A glycine in a short loop, leaving its backbone exposed beside a strand, was the most distinctive residue of the site on this SnoaL-like domain-containing protein from Mycobacteriaceae. The binder was a nanobody, numbered sequentially along its chain. Every structure and outcome here was computed, and none was measured.

Target sequence: MAFDPGAVARAFSEHRFDEALDHLAADVKWTIVGGMVLEGADAVRRTCRDTLESLKGTSVEFDRRVTAGGADVVAVDTVARYVRPDGVTAVASCAIYEFADDKIAAITSYAVEVDPADPGAQPPPHM

Starting nanobody: EVQLVESGGGLVQPGRSLTLSCAASGFTYREAMMGWYRQAPGKQRELVAAIFLVIIYKADSVKGRFTISRDNAKNSIYLQMNSLRPEDTALYYCARRKSPTLREKDLYWGQGTQVTVSS

Predicted complex (target, then binder):
């Protein structure tokens, strides 16, 4: 069947990394805005695995999942709640996936912590 | 104006644990990567662990032994270092991204806290 960029992008954004990591270009670049730039498939895979390890004991609940785009570029907009025994963190994220030759060539992601009680309507209180 | 203050370093025996703390102040952008770097004598400074929101990076050499965490209310990050080895001996620096820009040299640095693992 044909390659499905949307499914791969959604899998990556939803931390289902085993469904996405085989689709990374060898020279993929993941730009985490405000964080770091990861270059190469090995760096991206390692960071994904470290993130999953840190989420042990955390229930991840996606309150919003929107995918837009076409064959060459996909955007995935999510709002997720990370539920731990000691509290809840809510994160609103948007990631842009650029595809070439049926592989992820670049990822640019933006993320911000939001109010877990109202994750879709956060005013910027002190910025 | 941005200041990063590390604490918690010391001299410990192999197999013991330490917790490093880094308190940040003076910043105007809250969602920035913070991390721990270390520099052993005669070596280049290397990234040990970093945290940005839920995203975690750890160097292979510390995987399974070190845990990074963040307390946004206290503007602090922590490095829990378990099963310490002599090769973990280094000056440990806290670092924070200056702004949402992704330029390679855009980090603030603390003064460092020494960790020495020796019998």

At the start, the nanobody's M33, F52 and R97 gathered around that glycine, target G34. CDR2 also reached target A111 on a strand and D50, T51 and S54 on a helix. Each trial was compared with the parent, the best design up to then.

Trial 1 made the replacements A32E and K58N and scored about level with the parent. Binder position 32 lost only a glancing touch on target G34. N58 still hydrogen bonded to target D50, though without lysine's packing or backbone bond. Neither was kept.

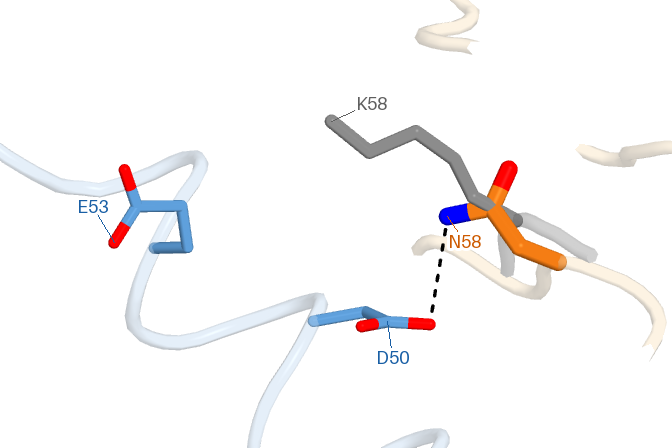
K58N near target D50 and E53, with the old side chain gray, the new one orange and target residues blue. Here and below, any dashes link polar atoms that lie close in one sampled model; the text follows the consensus of the predictions, so the two can differ.

Trial 2, L53H with P100T, also left the score about unchanged. Leucine had rested on target A111 alone; histidine added a bond to its backbone and reached V112 and E113. T100, like proline, only grazed the target loop. The extra contacts brought no evident gain, and the parent stayed.

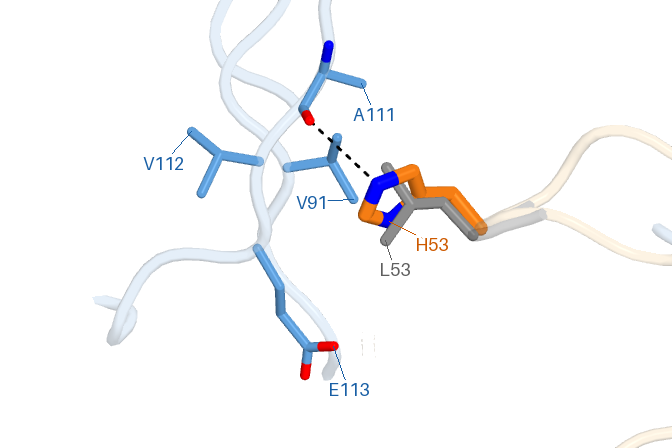
L53H beside target V91, A111, V112 and E113.

Trial 3 combined L53I with K58N and was superior by the score. In CDR2, isoleucine spread from target A111 onto V91, V112 and E113, while N58 kept lysine's contacts with target D50 and added a hydrogen bond. Since K58N had brought no gain alongside A32E, isoleucine's fit to this largely nonpolar strand surface was the likelier cause. Both were carried forward.

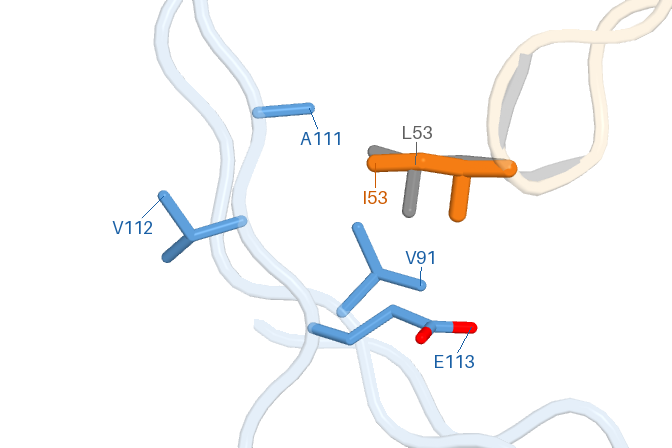
L53I beside target V91, A111, V112 and E113.

With I53V and R97M, trial 4 scored below the parent. Valine, a carbon shorter, retained only target V91, and methionine in CDR3 touched target G35 but no longer G34. Either loss of packing could have been responsible.

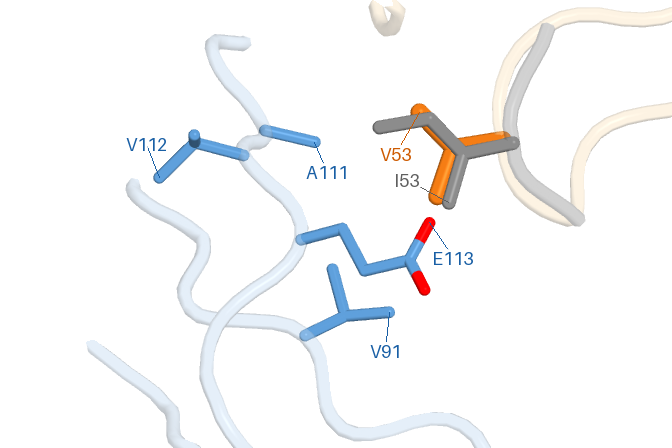
I53V beside target V91, A111, V112 and E113.

Trial 5 introduced R30K and I56V and scored above the parent. K30 in CDR1, like arginine, hardly met target E113. V56 preserved the backbone bond to target T51 and the contact with S54, and also lay against D50. A smaller branched side chain may have settled better on the helix, although its effect was not isolated. Both entered the parent.

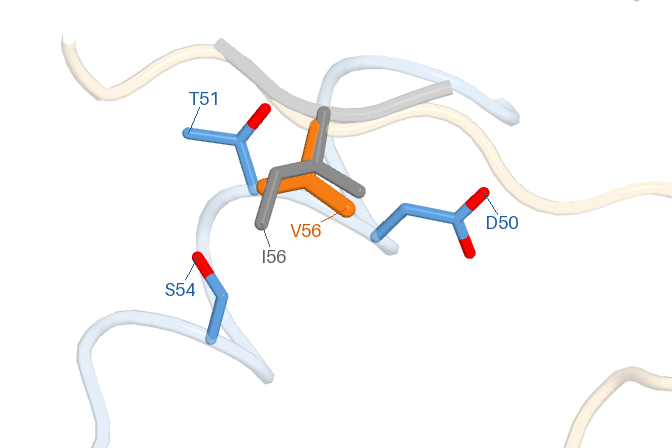
I56V beside target D50, T51 and S54.

I53Y and L102Y, in trial 6, were inferior by the score. Y53 held target V91 and A111 but lost E113, and Y102 in CDR3 exchanged target V33 for V37. Binder E31 came close to the like-charged target E113, and binder K63 lost its salt bridge to target D50. The bulky rings perhaps disturbed how the nanobody sat.

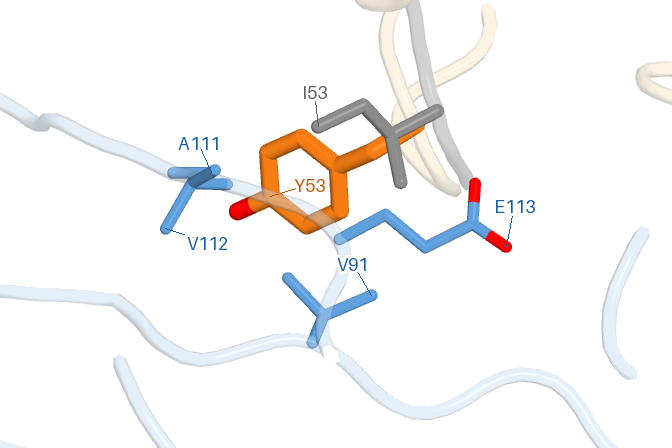
I53Y beside target V91, A111, V112 and E113.

Trial 7 tested T28S and M33Y in CDR1 and roughly tied with the parent, which was retained. Position 28 made no lasting target contact either way. Y33 gave up methionine's backbone bond to target G34 but covered M36 as well as G35, possibly an even exchange.

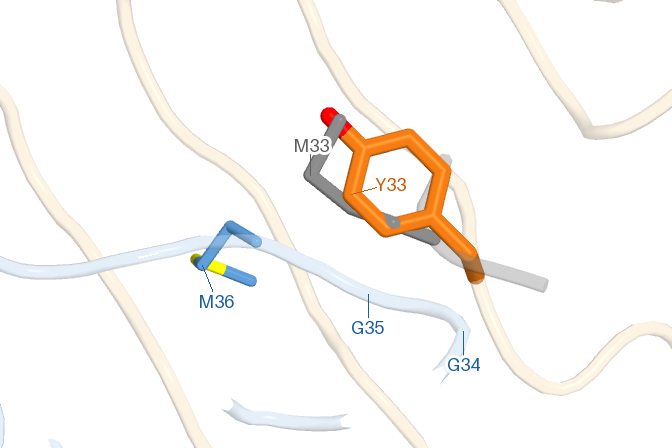
M33Y beside target G34, G35 and M36.

Trial 8 paired K30S with I53L and scored below the parent. Serine lost only a faint touch on target E113, whereas leucine withdrew from V91 and E113 to A111 alone. Read with trial 3, this suggested that side-chain branching mattered at binder position 53, since leucine and isoleucine are equal in size.

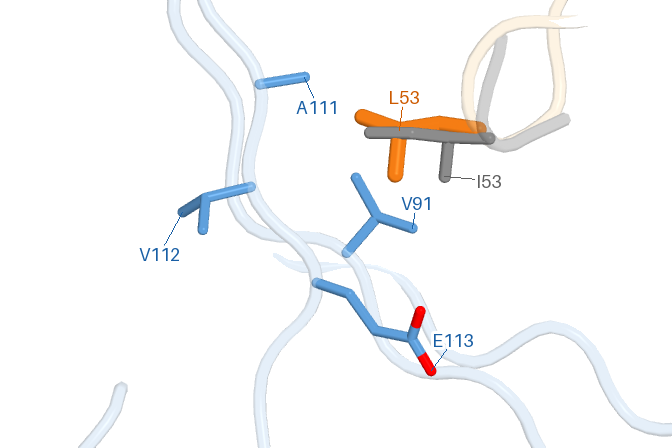
I53L beside target V91, A111, V112 and E113.

In trial 9, E31K and F52Y gave a design inferior by the score. K31 traded packing on target V112 and a bond to the E113 backbone for a salt bridge with E113. Y52 kept phenylalanine's contacts and bonded to the backbone of target V33, but binder M33 lost its backbone bond to G34. Accommodating the hydroxyl may have cost more than it returned.

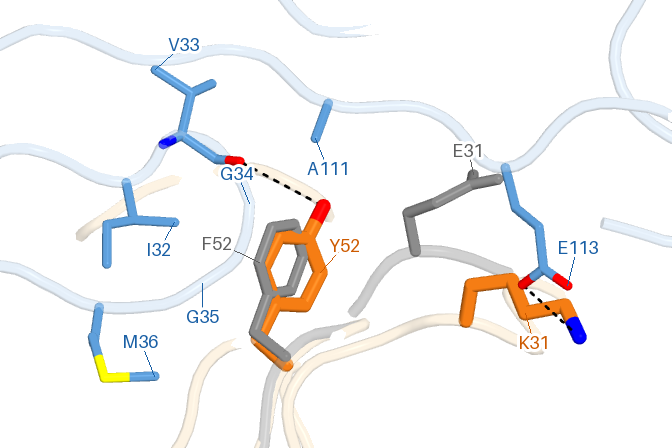
F52Y and E31K with target I32 through M36, A111 and E113.

Trial 10, I53G with R97H, scored far below the parent. Glycine, lacking a side chain, abandoned target V91, A111 and E113. Histidine bonded to the target G34 backbone instead of G35 and lost arginine's packing on both. The nanobody shifted on the target, plausibly because two supports had weakened together.

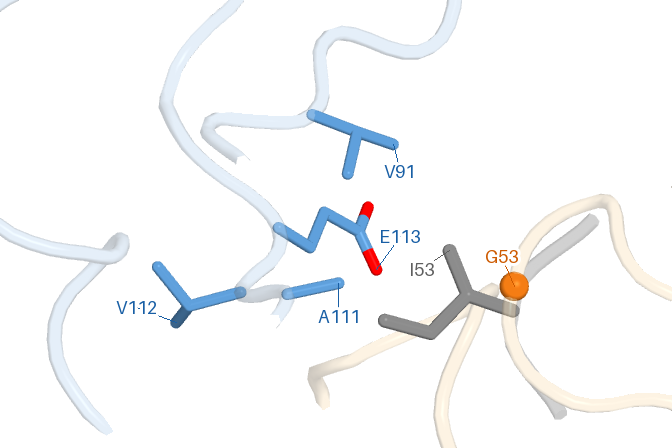
I53G beside target V91, A111, V112 and E113.

The replacements in trial 11, Y57Q and N58I, proved superior by the score. Tyrosine had leaned on target M36 and R46; glutamine kept M36 and both touched and hydrogen bonded to T47. I58 retained the packing and backbone bond with target D50, neither of which required a polar side chain. The new bond to the helix offered a plausible explanation, but the credit belonged to the pair, and both were kept.

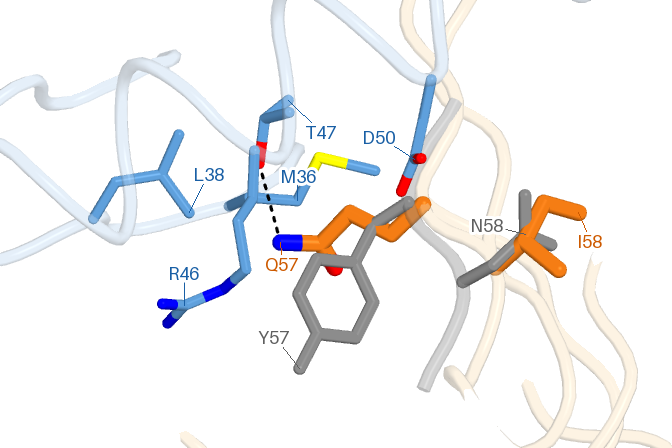
Y57Q and N58I with target M36, L38, R46, T47 and D50.

Trial 12 made M33Y and V54I and was comparable to the parent by the score. Tyrosine again lost the backbone bond to target G34 while staying on G35 and M36. Binder I54 met target Y82 as valine had, so its extra carbon found no new partner. Neither was adopted.

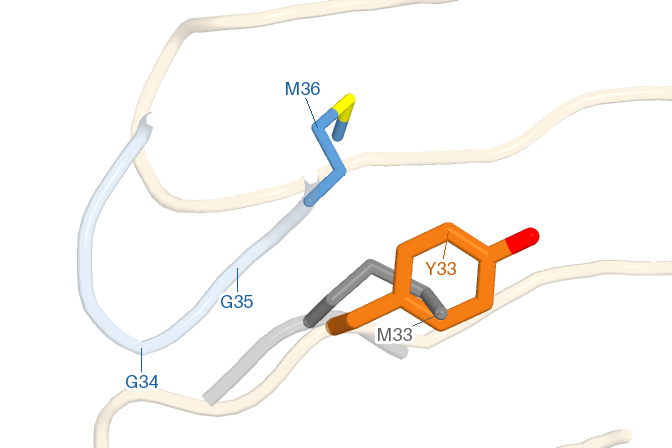
M33Y beside target G34, G35 and M36.

E31K and M33V, in trial 13, scored about the same as the parent, which stood. K31 formed a salt bridge with target E113 in place of glutamate's contacts, and the shorter V33 kept only target G35. The charge pairing may have offset those losses. Tolerance of E31K here also cast suspicion on F52Y in trial 9, though the parents differed.

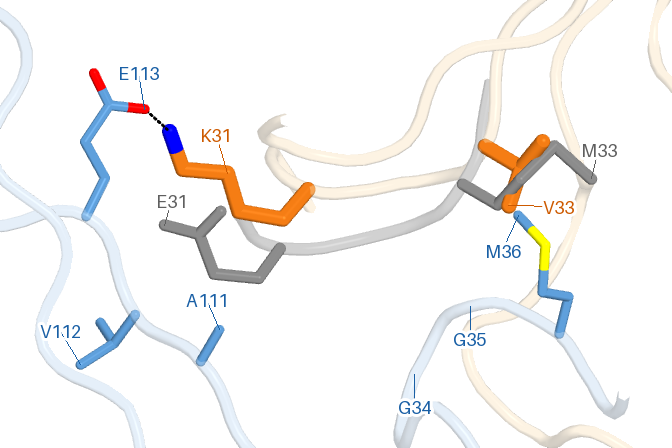
M33V and E31K with target G34 through M36 and A111 through E113.

Trial 14 brought F52H and V56T and was greatly inferior by the score. Histidine stayed on target I32 and G35 but left G34. Threonine added a hydrogen bond to target S54, while binder V54 lost target Y82. Both replacements put polar groups where nonpolar ones had packed, and the cost of taking them out of water probably contributed.

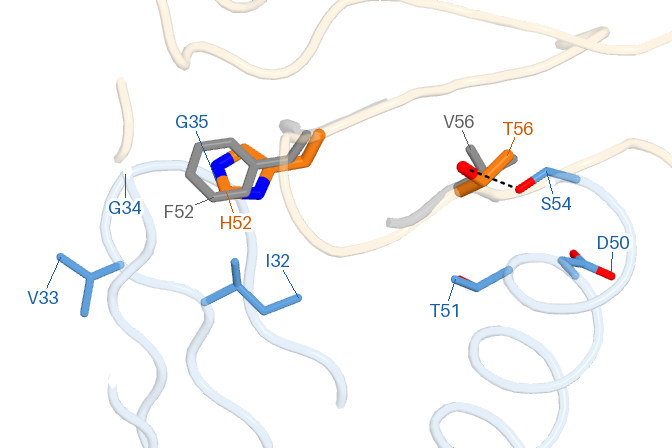
F52H and V56T with target I32 through G35, D50, T51 and S54.

With A32V and F52E, trial 15 scored below the parent. Binder V32 only brushed target G34, as alanine had. E52 lost the ring's contact with G34 and placed a charge against target I32 and G35, which seemed the likelier penalty.

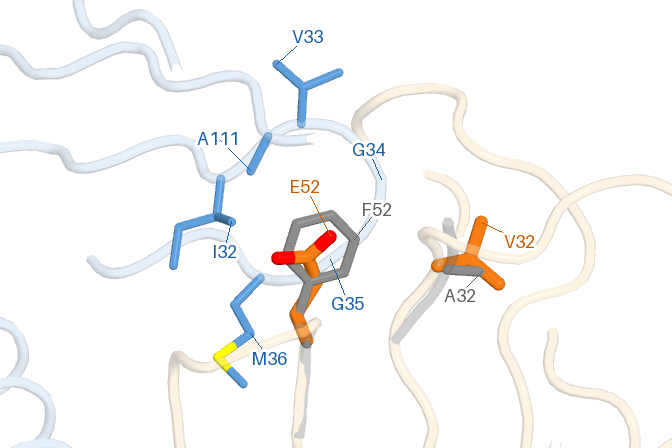
F52E and A32V with target I32 through M36 and A111.

Trial 16, A32D with F52W, was inferior by the score. Binder D32 remained at the margin of the interface. Tryptophan kept target I32 and G35 and reached Y110 and A111, but came off G34. The larger ring may have fitted the loop poorly, although a cost from the aspartate could not be excluded.

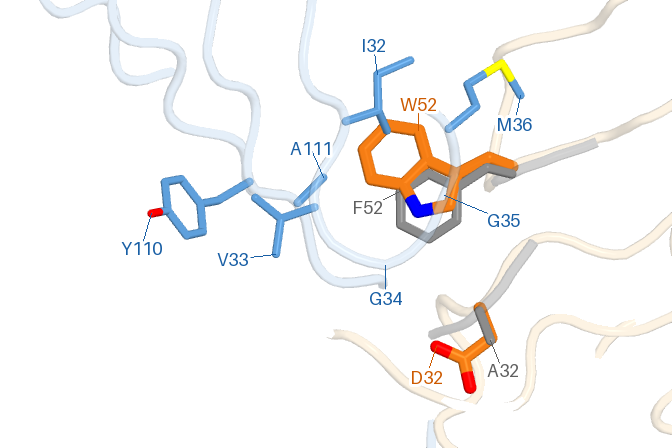
F52W and A32D with target I32 through M36, Y110 and A111.

The best design came from trial 11. It differed from the start by R30K, L53I, I56V, Y57Q and K58I, scored far above it, and had a confidently predicted interface.

Final nanobody: EVQLVESGGGLVQPGRSLTLSCAASGFTYKEAMMGWYRQAPGKQRELVAAIFIVIVQIADSVKGRFTISRDNAKNSIYLQMNSLRPEDTALYYCARRKSPTLREKDLYWGQGTQVTVSS

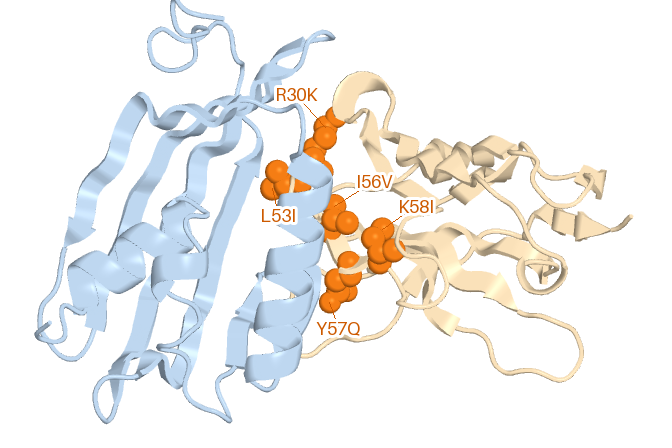
The final complex, with the target pale blue, the binder pale orange and side chains that differ from the start as orange spheres.

The predictions favored an interface carried mainly by CDR2, with phenylalanine at binder position 52 over target I32, G34 and G35, and isoleucine at 53 spanning target V91 and the strand around A111. Next to them, aliphatic residues at 54 and 55 covered target Y82, I32 and M36. Along the target helix, they favored a compact valine at 56, a glutamine at 57 bonding to T47, and backbone bonds from 56 and 58 to T51 and D50. Binder M33, R97 and L102 surrounded the glycine loop, while framework K63 and N72 paired with target D50 and E113. Binder positions 31 and 33 tolerated some change.

Because replacements came in pairs, what to avoid remained an inference: polar, charged or larger residues at 52; smaller, bulkier or differently branched ones at 53; and possibly the loss of R97. An added hydrogen bond or salt bridge did not reliably improve predicted binding, especially when nonpolar packing was given up along the way.